Biochemist: The target is a bacterial Roadblock/LAMTOR2 domain-containing protein, possibly just one domain of it, and the binder is an 82-residue minibinder.

Target sequence: MSKAHEVFLQELMRMPGIKSALLVNNRGEVLLSAGQFALNSQATVQMGVLLAQLSAVAEIEYNKVEEISMVFADGRITTFTNLDLMIETTYGTQEVFLILVSAPTANLPTMRMTVKVAADKLKKDRAVAGLRVSVSVLRRNLLTRDRLDATSWELLEAMNRA

Starting binder: FVERISGVLAANLLPFFRPGENYAIVTIKFKNLRSDDPDDFFYIDIDVFLEYDDDGDPHLLPIAQDETKDGVGDPLKFDYKV

This is the structural model for those sequences.
Amino acid sequence: MSKAHEVFLQELMRMPGIKSALLVNNRGEVLLSAGQFALNSQATVQMGVLLAQLSAVAEIEYNKVEEISMVFADGRITTFTNLDLMIETTYGTQEVFLILVSAPTANLPTMRMTVKVAADKLKKDRAVAGLRVSVSVLRRNLLTRDRLDATSWELLEAMNRA
Amino acid sequence: FVERISGVLAANLLPFFRPGENYAIVTIKFKNLRSDDPDDFFYIDIDVFLEYDDDGDPHLLPIAQDETKDGVGDPLKFDYKV
């Protein structure tokens, strides 16, 4: 990962109430992280499936997922933000999502504004454009756009039995 | 549309709940790809409840909170550019 990505995550970690900030690809694989990793291992596995399935459903209706926010009963917040950044790998170009995990003291409007400002700055950094990331787990036919709807439902059924 | 989104949430969100939690509000923001306006977006608010069946197995029940957001998120009800 580049210095610009590290600075980006560190800027986000300065927000009051933020416990961790993660950059993930569209399969849910963690590319870079800052802070205490607050997701349990099962949630980490489910990130990729969630992102892939939501994107597939949205694309059928000509919509793109830009943000998911989850506000839990105690006030803690988890967000997924599509950075509209692409990372080139040996398996092709992949979208990058930012995940923020917060304590109950965080403020969602502040998180959104801070992310927007920081992401715009990150995108202007020349080191970010065209950056290659070698990720050994990429390029699964299960995530191709032509097959996601059917594959997503099959994965959903298999996971419900486990 | 909303039904399918809700199904994806029901299938995937259980691990994000802490023990003893039974409720989350989920908001998903979408960009309308048919529009050239960069401020043309909409969102869906879904309440997600964690319930246990008679066998004690956990299930997520998603309920769209706004009655006017059935099917496809209503762009007239969503935030617009300022």

Where do they meet?

Structural biologist: At a site where a target helix, carrying Leu50, Leu54 and Val57, lies beside an edge strand carrying Met70 and Phe72. The binder lays its first helix against the target helix and pairs its first strand with that edge. All structures and binding effects here are model predictions, so experiments could tell a different story.

Biochemist: The starting binder is our incumbent, the design to beat. What does Ile46→Val do to it?

Structural biologist: It is predicted to diminish binding sharply. Neither residue steadily touches the target from this spot in the second strand, yet the pose shifts and binder Phe1 leaves target Val57, Ala58 and Glu61. The missing methyl group may loosen the binder's own packing.

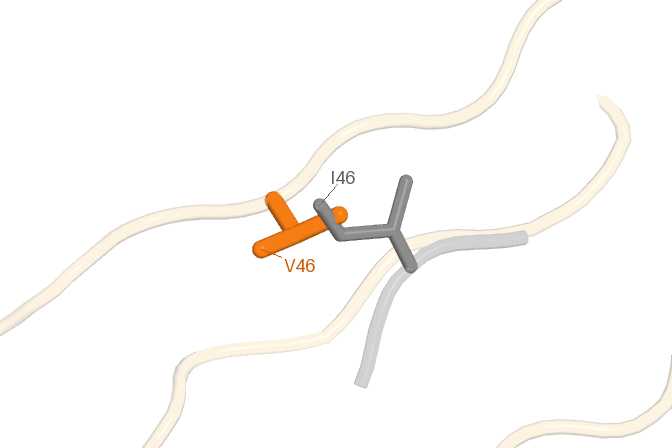
Ile46→Val with the old binder laid onto the new pose, the old side chain gray and the new orange; target residues, blue in these close-ups, are too distant to appear. These views use one predicted model apiece and draw its polar contacts as dashes; some don't hold up in repeat predictions, and the text doesn't count them.

Biochemist: And Pro62→Leu, in the binder's third strand?

Structural biologist: That is predicted to boost binding, and it becomes the incumbent. Position 62 makes no steady target contact before or after. Elsewhere, binder Asn12 and Phe16 gain contacts with target Gln46, while Leu13 and Pro15 lose some of theirs. Proline lacks the backbone NH used in sheet pairing, so leucine plausibly makes a better strand.

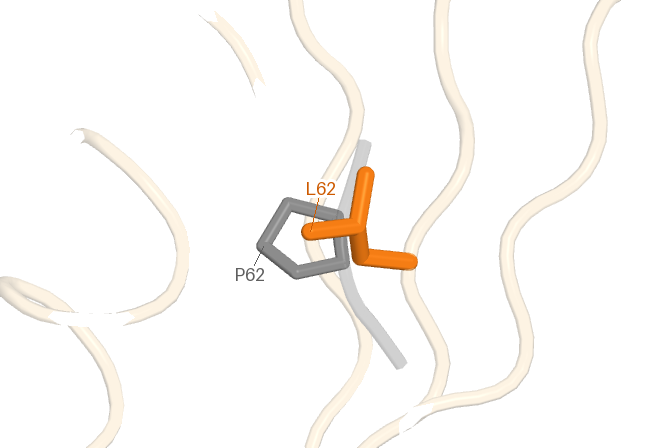
Pro62→Leu, with no target residue near enough to draw.

Biochemist: With Leu62 carried forward, what about Glu21→Asp + Phe41→Tyr?

Structural biologist: The pair is predicted to destabilize the complex severely, leaving no reliable pose. In the incumbent, loop residue Glu21 forms a salt bridge with target Arg76 near the like-charged Asp74, and binder Phe41 rests on target Glu66. Either the shorter acid or the added hydroxyl could be responsible.

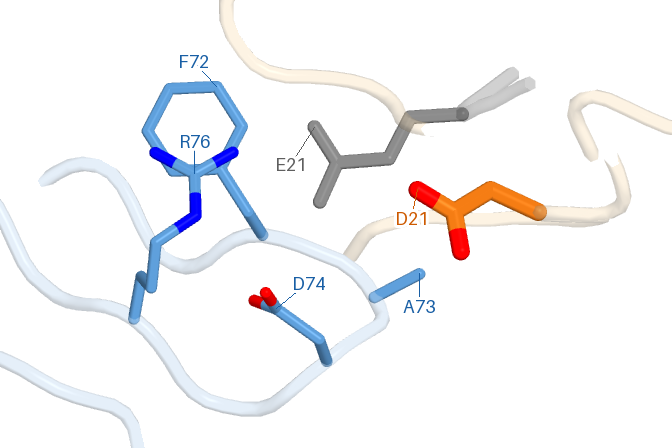
Glu21→Asp laid onto the incumbent's pose, beside target Phe72, Ala73, Asp74 and Arg76.

Biochemist: Suppose the pairing is Leu14→Lys + Glu21→Asp?

Structural biologist: This is predicted to be very harmful. Asp21 keeps the salt bridge to target Arg76, and helix position 14 stays clear of the target. Binder Asn12 loses a hydrogen bond to target Gln46, which hardly explains so large a drop. Asp21 is suspect, being common to both designs, but it is not isolated.

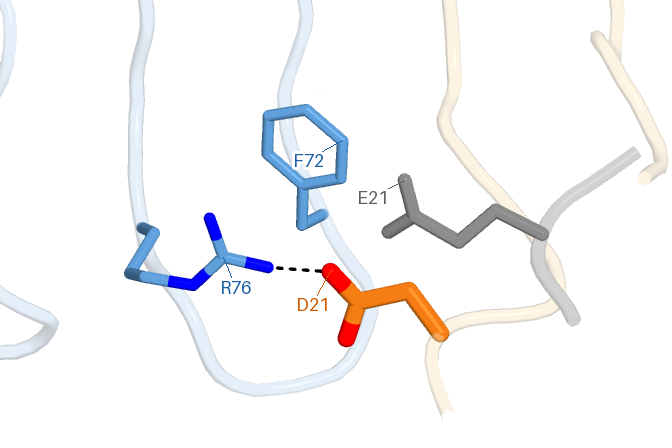
Glu21→Asp near target Phe72 and Arg76, with the old binder laid onto the new pose.

Biochemist: How does Tyr23→Thr fare?

Structural biologist: It is predicted to diminish binding drastically, and no dependable pose emerges. Binder Tyr23 begins the first strand, hydrogen bonding backbone to backbone with target Ala73. Threonine could make that bond too, so I infer that the aromatic ring helps hold this end of the strand in place.

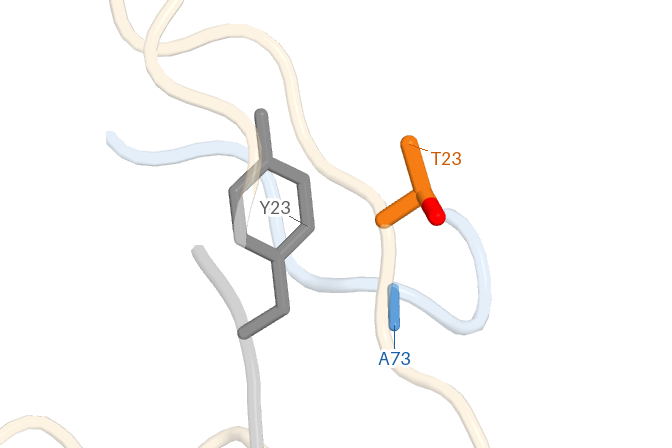
Tyr23→Thr laid onto the incumbent's pose, next to target Ala73.

Biochemist: What happens with Arg34→Asn + Asp47→Val?

Structural biologist: Together they are predicted to be harmless, with no real gain, so the incumbent stays. In the binder loop, Asn34 lies against target Tyr62 as arginine did, suggesting that this contact needs no positive charge. Position 47, in the second strand, remains off the interface, and binder Tyr23 adds packing against target Ala73.

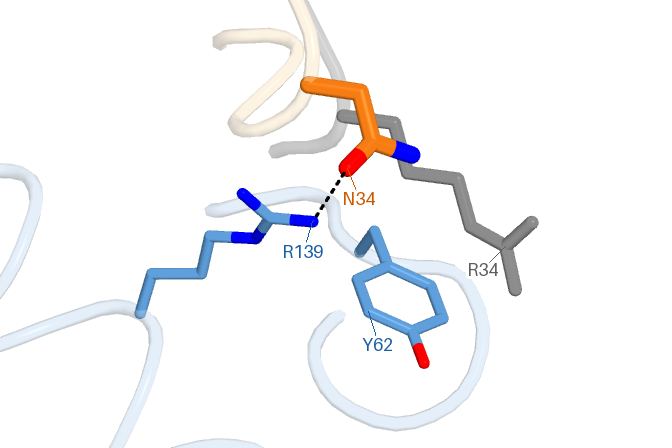
Arg34→Asn with target Tyr62 and Arg139.

Biochemist: At the binder's N-terminus, what about Phe1→Met + Arg4→His?

Structural biologist: They are predicted to destabilize the complex substantially. Phe1 covers target Val57, Ala58 and Glu61, and Arg4 grazes Val57, but neither replacement holds a steady contact. The pose moves, and binder Ile5 and Val8 come off target Leu54. The pair seems to unseat the start of the helix.

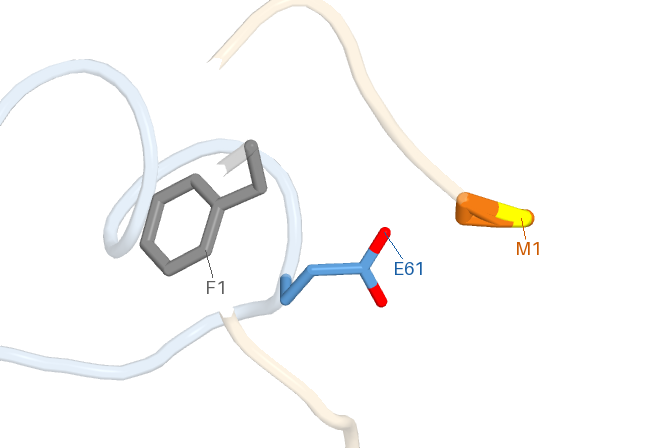
Phe1→Met near target Glu61, with the old binder laid onto the new pose.

Biochemist: And Glu51→Tyr?

Structural biologist: That is predicted to be highly harmful. Neither side chain at this second-strand position has a steady target contact, but the binder settles differently and its Phe1 loses target Val57, Ala58 and Glu61. The contacts do not reveal why tyrosine moves it.

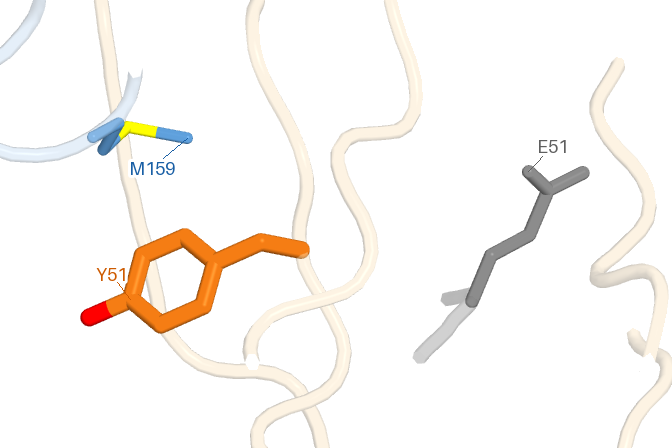
Glu51→Tyr near target Met159, with the old binder laid onto the new pose.

Biochemist: What do Leu13→Pro + Phe30→Asn do?

Structural biologist: They are predicted to diminish binding greatly. Helix residue Leu13 touches target Met70, a contact proline loses. Strand residue Phe30 nestles against target Ala58, Asn63 and Val65, which the small, polar asparagine only brushes. Proline may also distort the helix, so either mutation could be costly.

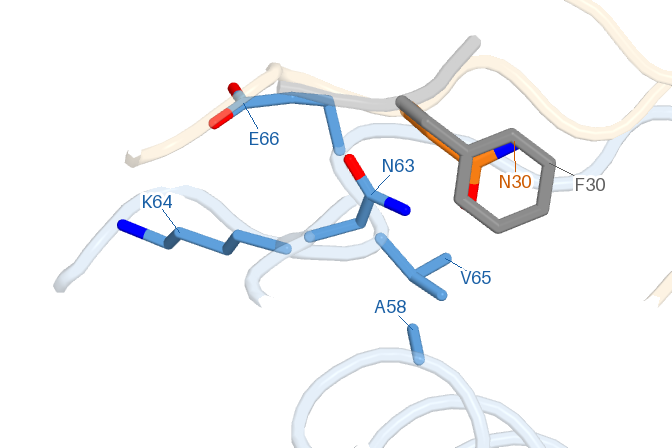
Phe30→Asn among target Ala58, Asn63, Lys64, Val65 and Glu66.

Biochemist: How about Phe16→Arg?

Structural biologist: Arginine is predicted to destabilize the complex severely, with no trustworthy pose left. From the end of the binder helix, Phe16 fits against target Gln46, Met47, Met70 and Phe72. That largely hydrophobic pocket suits an aromatic ring and probably cannot compensate for burying a charge.

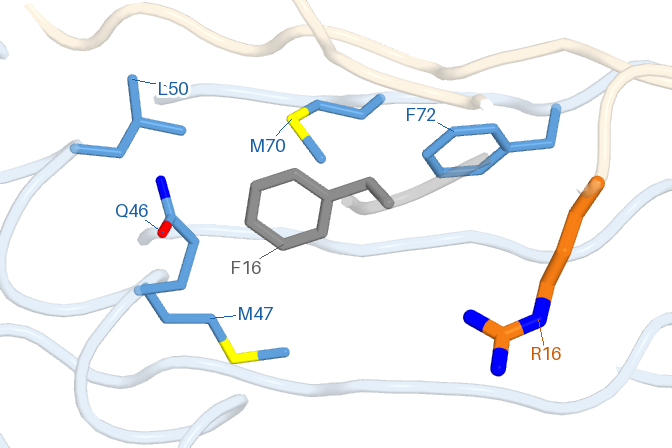
Phe16→Arg laid onto the incumbent's pose, among target Gln46, Met47, Leu50, Met70 and Phe72.

Biochemist: And Asn12→Arg + Lys31→Pro?

Structural biologist: The combination is predicted to be harmful. On the helix, Arg12 keeps hydrogen bonds to target Gln46 and Gln53 and adds packing on Val49, though the backbone bond to Gln46 goes. Pro31 loses the backbone bond to target Lys64, and binder Leu33 loses its own to Tyr62. Proline may fray the strand pairing, but arginine could contribute too.

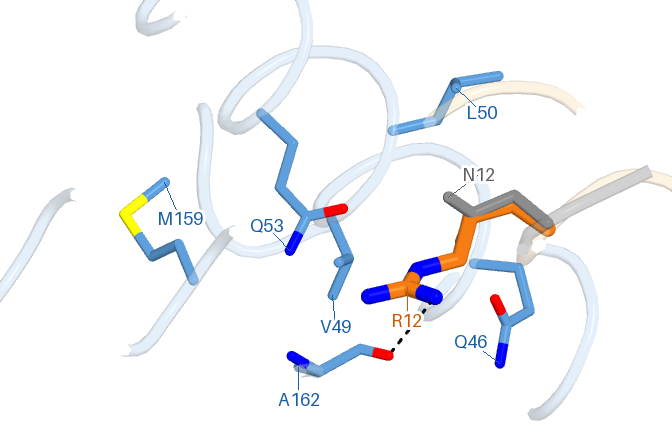
Asn12→Arg with target Gln46, Val49, Leu50 and Gln53.

Biochemist: What comes of Glu21→His + Ile25→Leu?

Structural biologist: This design is predicted to leave binding about the same, and the incumbent stands. His21 gives up the salt bridge to target Arg76, but escapes the like-charge encounter with Asp74 and packs against Ala73 and Asp74. Leu25 preserves the backbone bond to target Val71. The salt bridge therefore looks dispensable, at least in this combination.

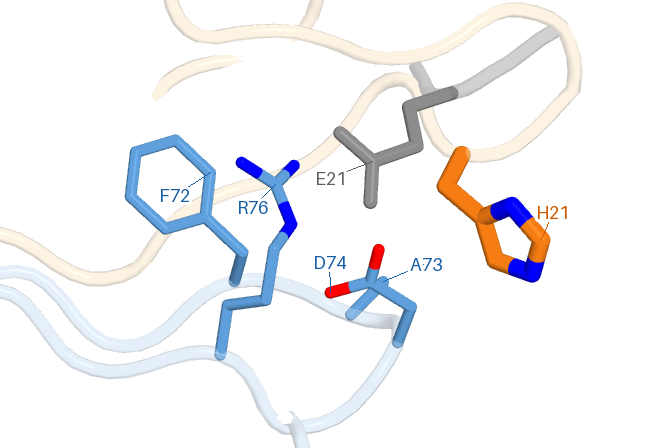
Glu21→His beside target Phe72, Ala73, Asp74 and Arg76.

Biochemist: What about Leu33→Gly?

Structural biologist: It is predicted to diminish binding a great deal. Just past the first strand, Leu33 packs against target Tyr62, Asn63, Lys64 and Leu142, with backbone bonds to Tyr62 and Arg139. Glycine keeps none of this, the pose shifts, and binder Phe1 loses its contacts. Less bulk and more flexibility probably release the loop.

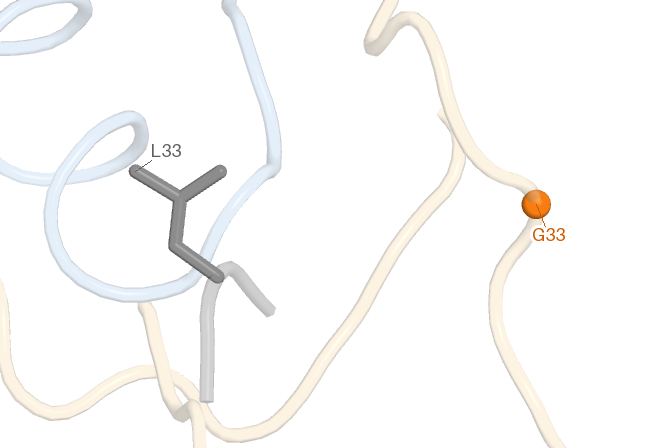
Leu33→Gly with the old binder laid onto the new pose and no target residue close enough to draw.

Biochemist: And Ala24→Arg?

Structural biologist: That mutation is predicted to destabilize the complex. Both side chains reach target Phe72 from the first strand, but binder Asn12 loses its hydrogen bonds to target Gln46. A long, charged side chain may fit poorly beside that hydrophobic ring and disturb the neighbouring helix.

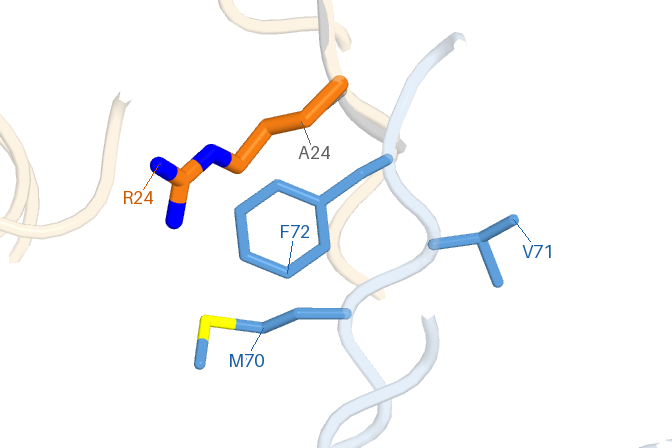
Ala24→Arg against target Met70, Val71 and Phe72.

Biochemist: How do Asp47→Val + Asp66→Val compare?

Structural biologist: They are predicted to be helpful, giving a new incumbent. These positions, in the binder's second and third strands, make no steady target contact, and the only addition is binder Tyr23 packing on target Ala73. Valine suits strands better than aspartate, so a firmer sheet is plausible. Val47 brought no gain alongside Asn34, which hints at Val66, but neither valine appears alone.

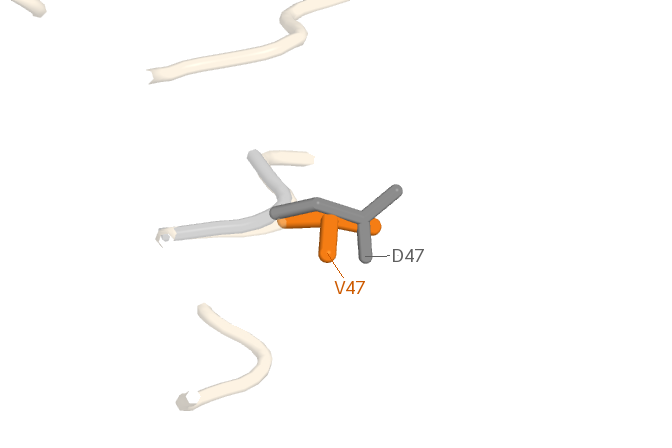
Asp47→Val, with no target residue within drawing range.

Biochemist: Keeping Leu62 and both valines, what does Leu9→Ile do?

Structural biologist: It is predicted to be harmless but no better, so Leu9 stays. From the binder helix, leucine skims target Leu50 and Leu54, while isoleucine packs against Leu54. Either hydrophobic shape seems acceptable here.

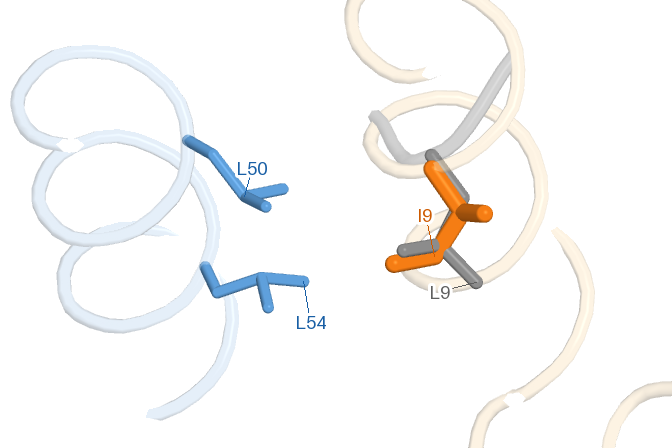
Leu9→Ile near target Leu50 and Leu54, with the old binder laid onto the new pose.

Biochemist: And Phe16→Ile + Ala24→Glu?

Structural biologist: Those are predicted to diminish binding. Ile16 retains target Phe72 but no longer reaches Gln46, Met47 or Met70. Glu24 still touches Phe72, while binder Phe17 loses that contact and Tyr23 loses its backbone bond to target Ala73. An underfilled pocket and a charge beside Phe72 are both reasonable explanations.

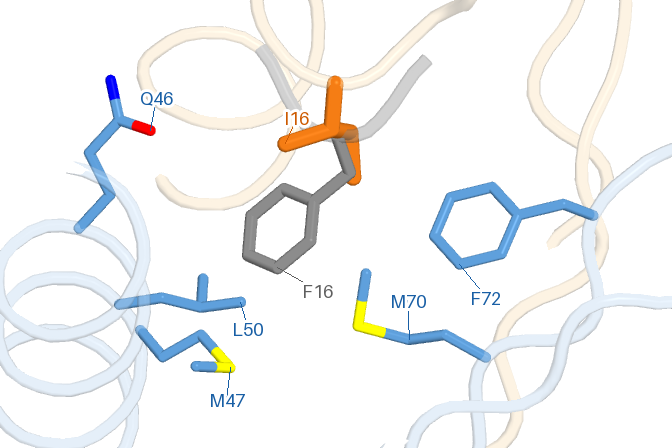
Phe16→Ile among target Gln46, Met47, Leu50, Met70 and Phe72.

Biochemist: What about Leu13→Ile + Leu33→Phe?

Structural biologist: The pair is predicted to be strongly harmful. Ile13 loses target Met70 and only grazes Met47, whereas Phe33 keeps the backbone bond to target Tyr62 and the surrounding packing. The pose shifts, taking binder Phe1 off its patch. The local loss points toward position 13, although the bulkier Phe33 could also displace the binder.

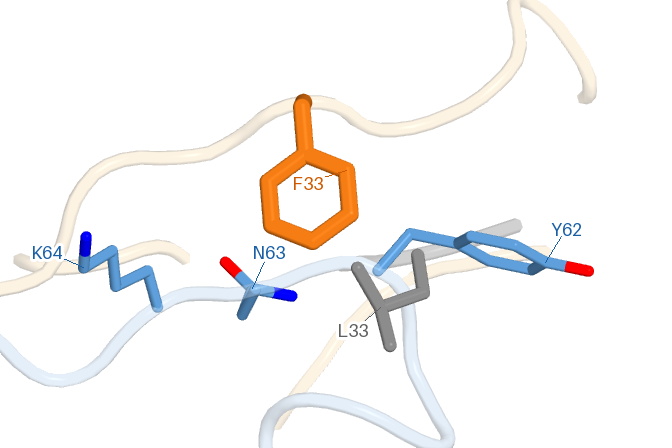
Leu33→Phe with target Tyr62, Asn63 and Lys64, the old binder laid onto the new pose.

Biochemist: Which design comes out best overall?

Structural biologist: The one with Asp47→Val + Pro62→Leu + Asp66→Val. It is predicted to boost binding greatly over the start, with a confidently modelled interface, although none of its mutations steadily touches the target.

Final binder: FVERISGVLAANLLPFFRPGENYAIVTIKFKNLRSDDPDDFFYIDIVVFLEYDDDGDPHLLLIAQVETKDGVGDPLKFDYKV

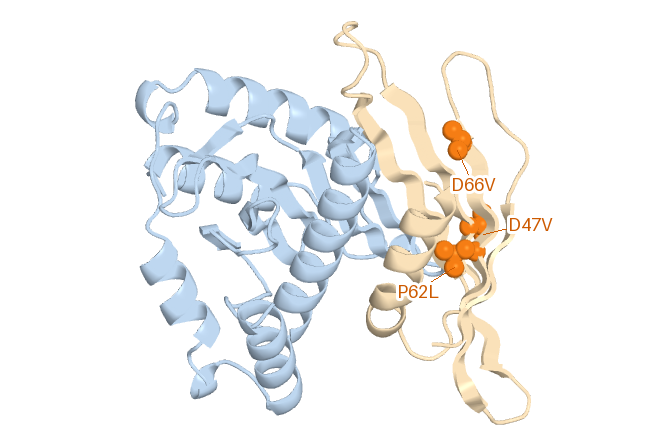
The final complex, target pale blue and binder pale orange, with side chains that differ from the start as orange spheres.

Biochemist: So what does this target want from a binder?

Structural biologist: The predictions favor a hydrophobic helix face beside a strand that pairs with the target's edge. On the binder, they favor aromatic Phe16 in the pocket of target Met47, Met70 and Phe72, Leu13 against Met70, and Phe1 over Val57, Ala58 and Glu61. Binder Ile5 and Val8 cover target Leu54, while polar Asn12 hydrogen bonds to Gln53.

Along the binder strand, they favor aromatic Tyr23, small Ala24, bulky Phe30 and unbroken backbone pairing, with Leu33 holding the loop against target Tyr62. Binder positions 9, 25 and 34 appear more tolerant. Behind the interface, they favor strand-friendly residues and keeping Ile46 and Glu51.

They argue against charges at binder positions 16 and 24 and glycine at 33. Less certainly, since these come only in pairs, they disfavor aspartate at 21 and proline in the contacting helix or strand.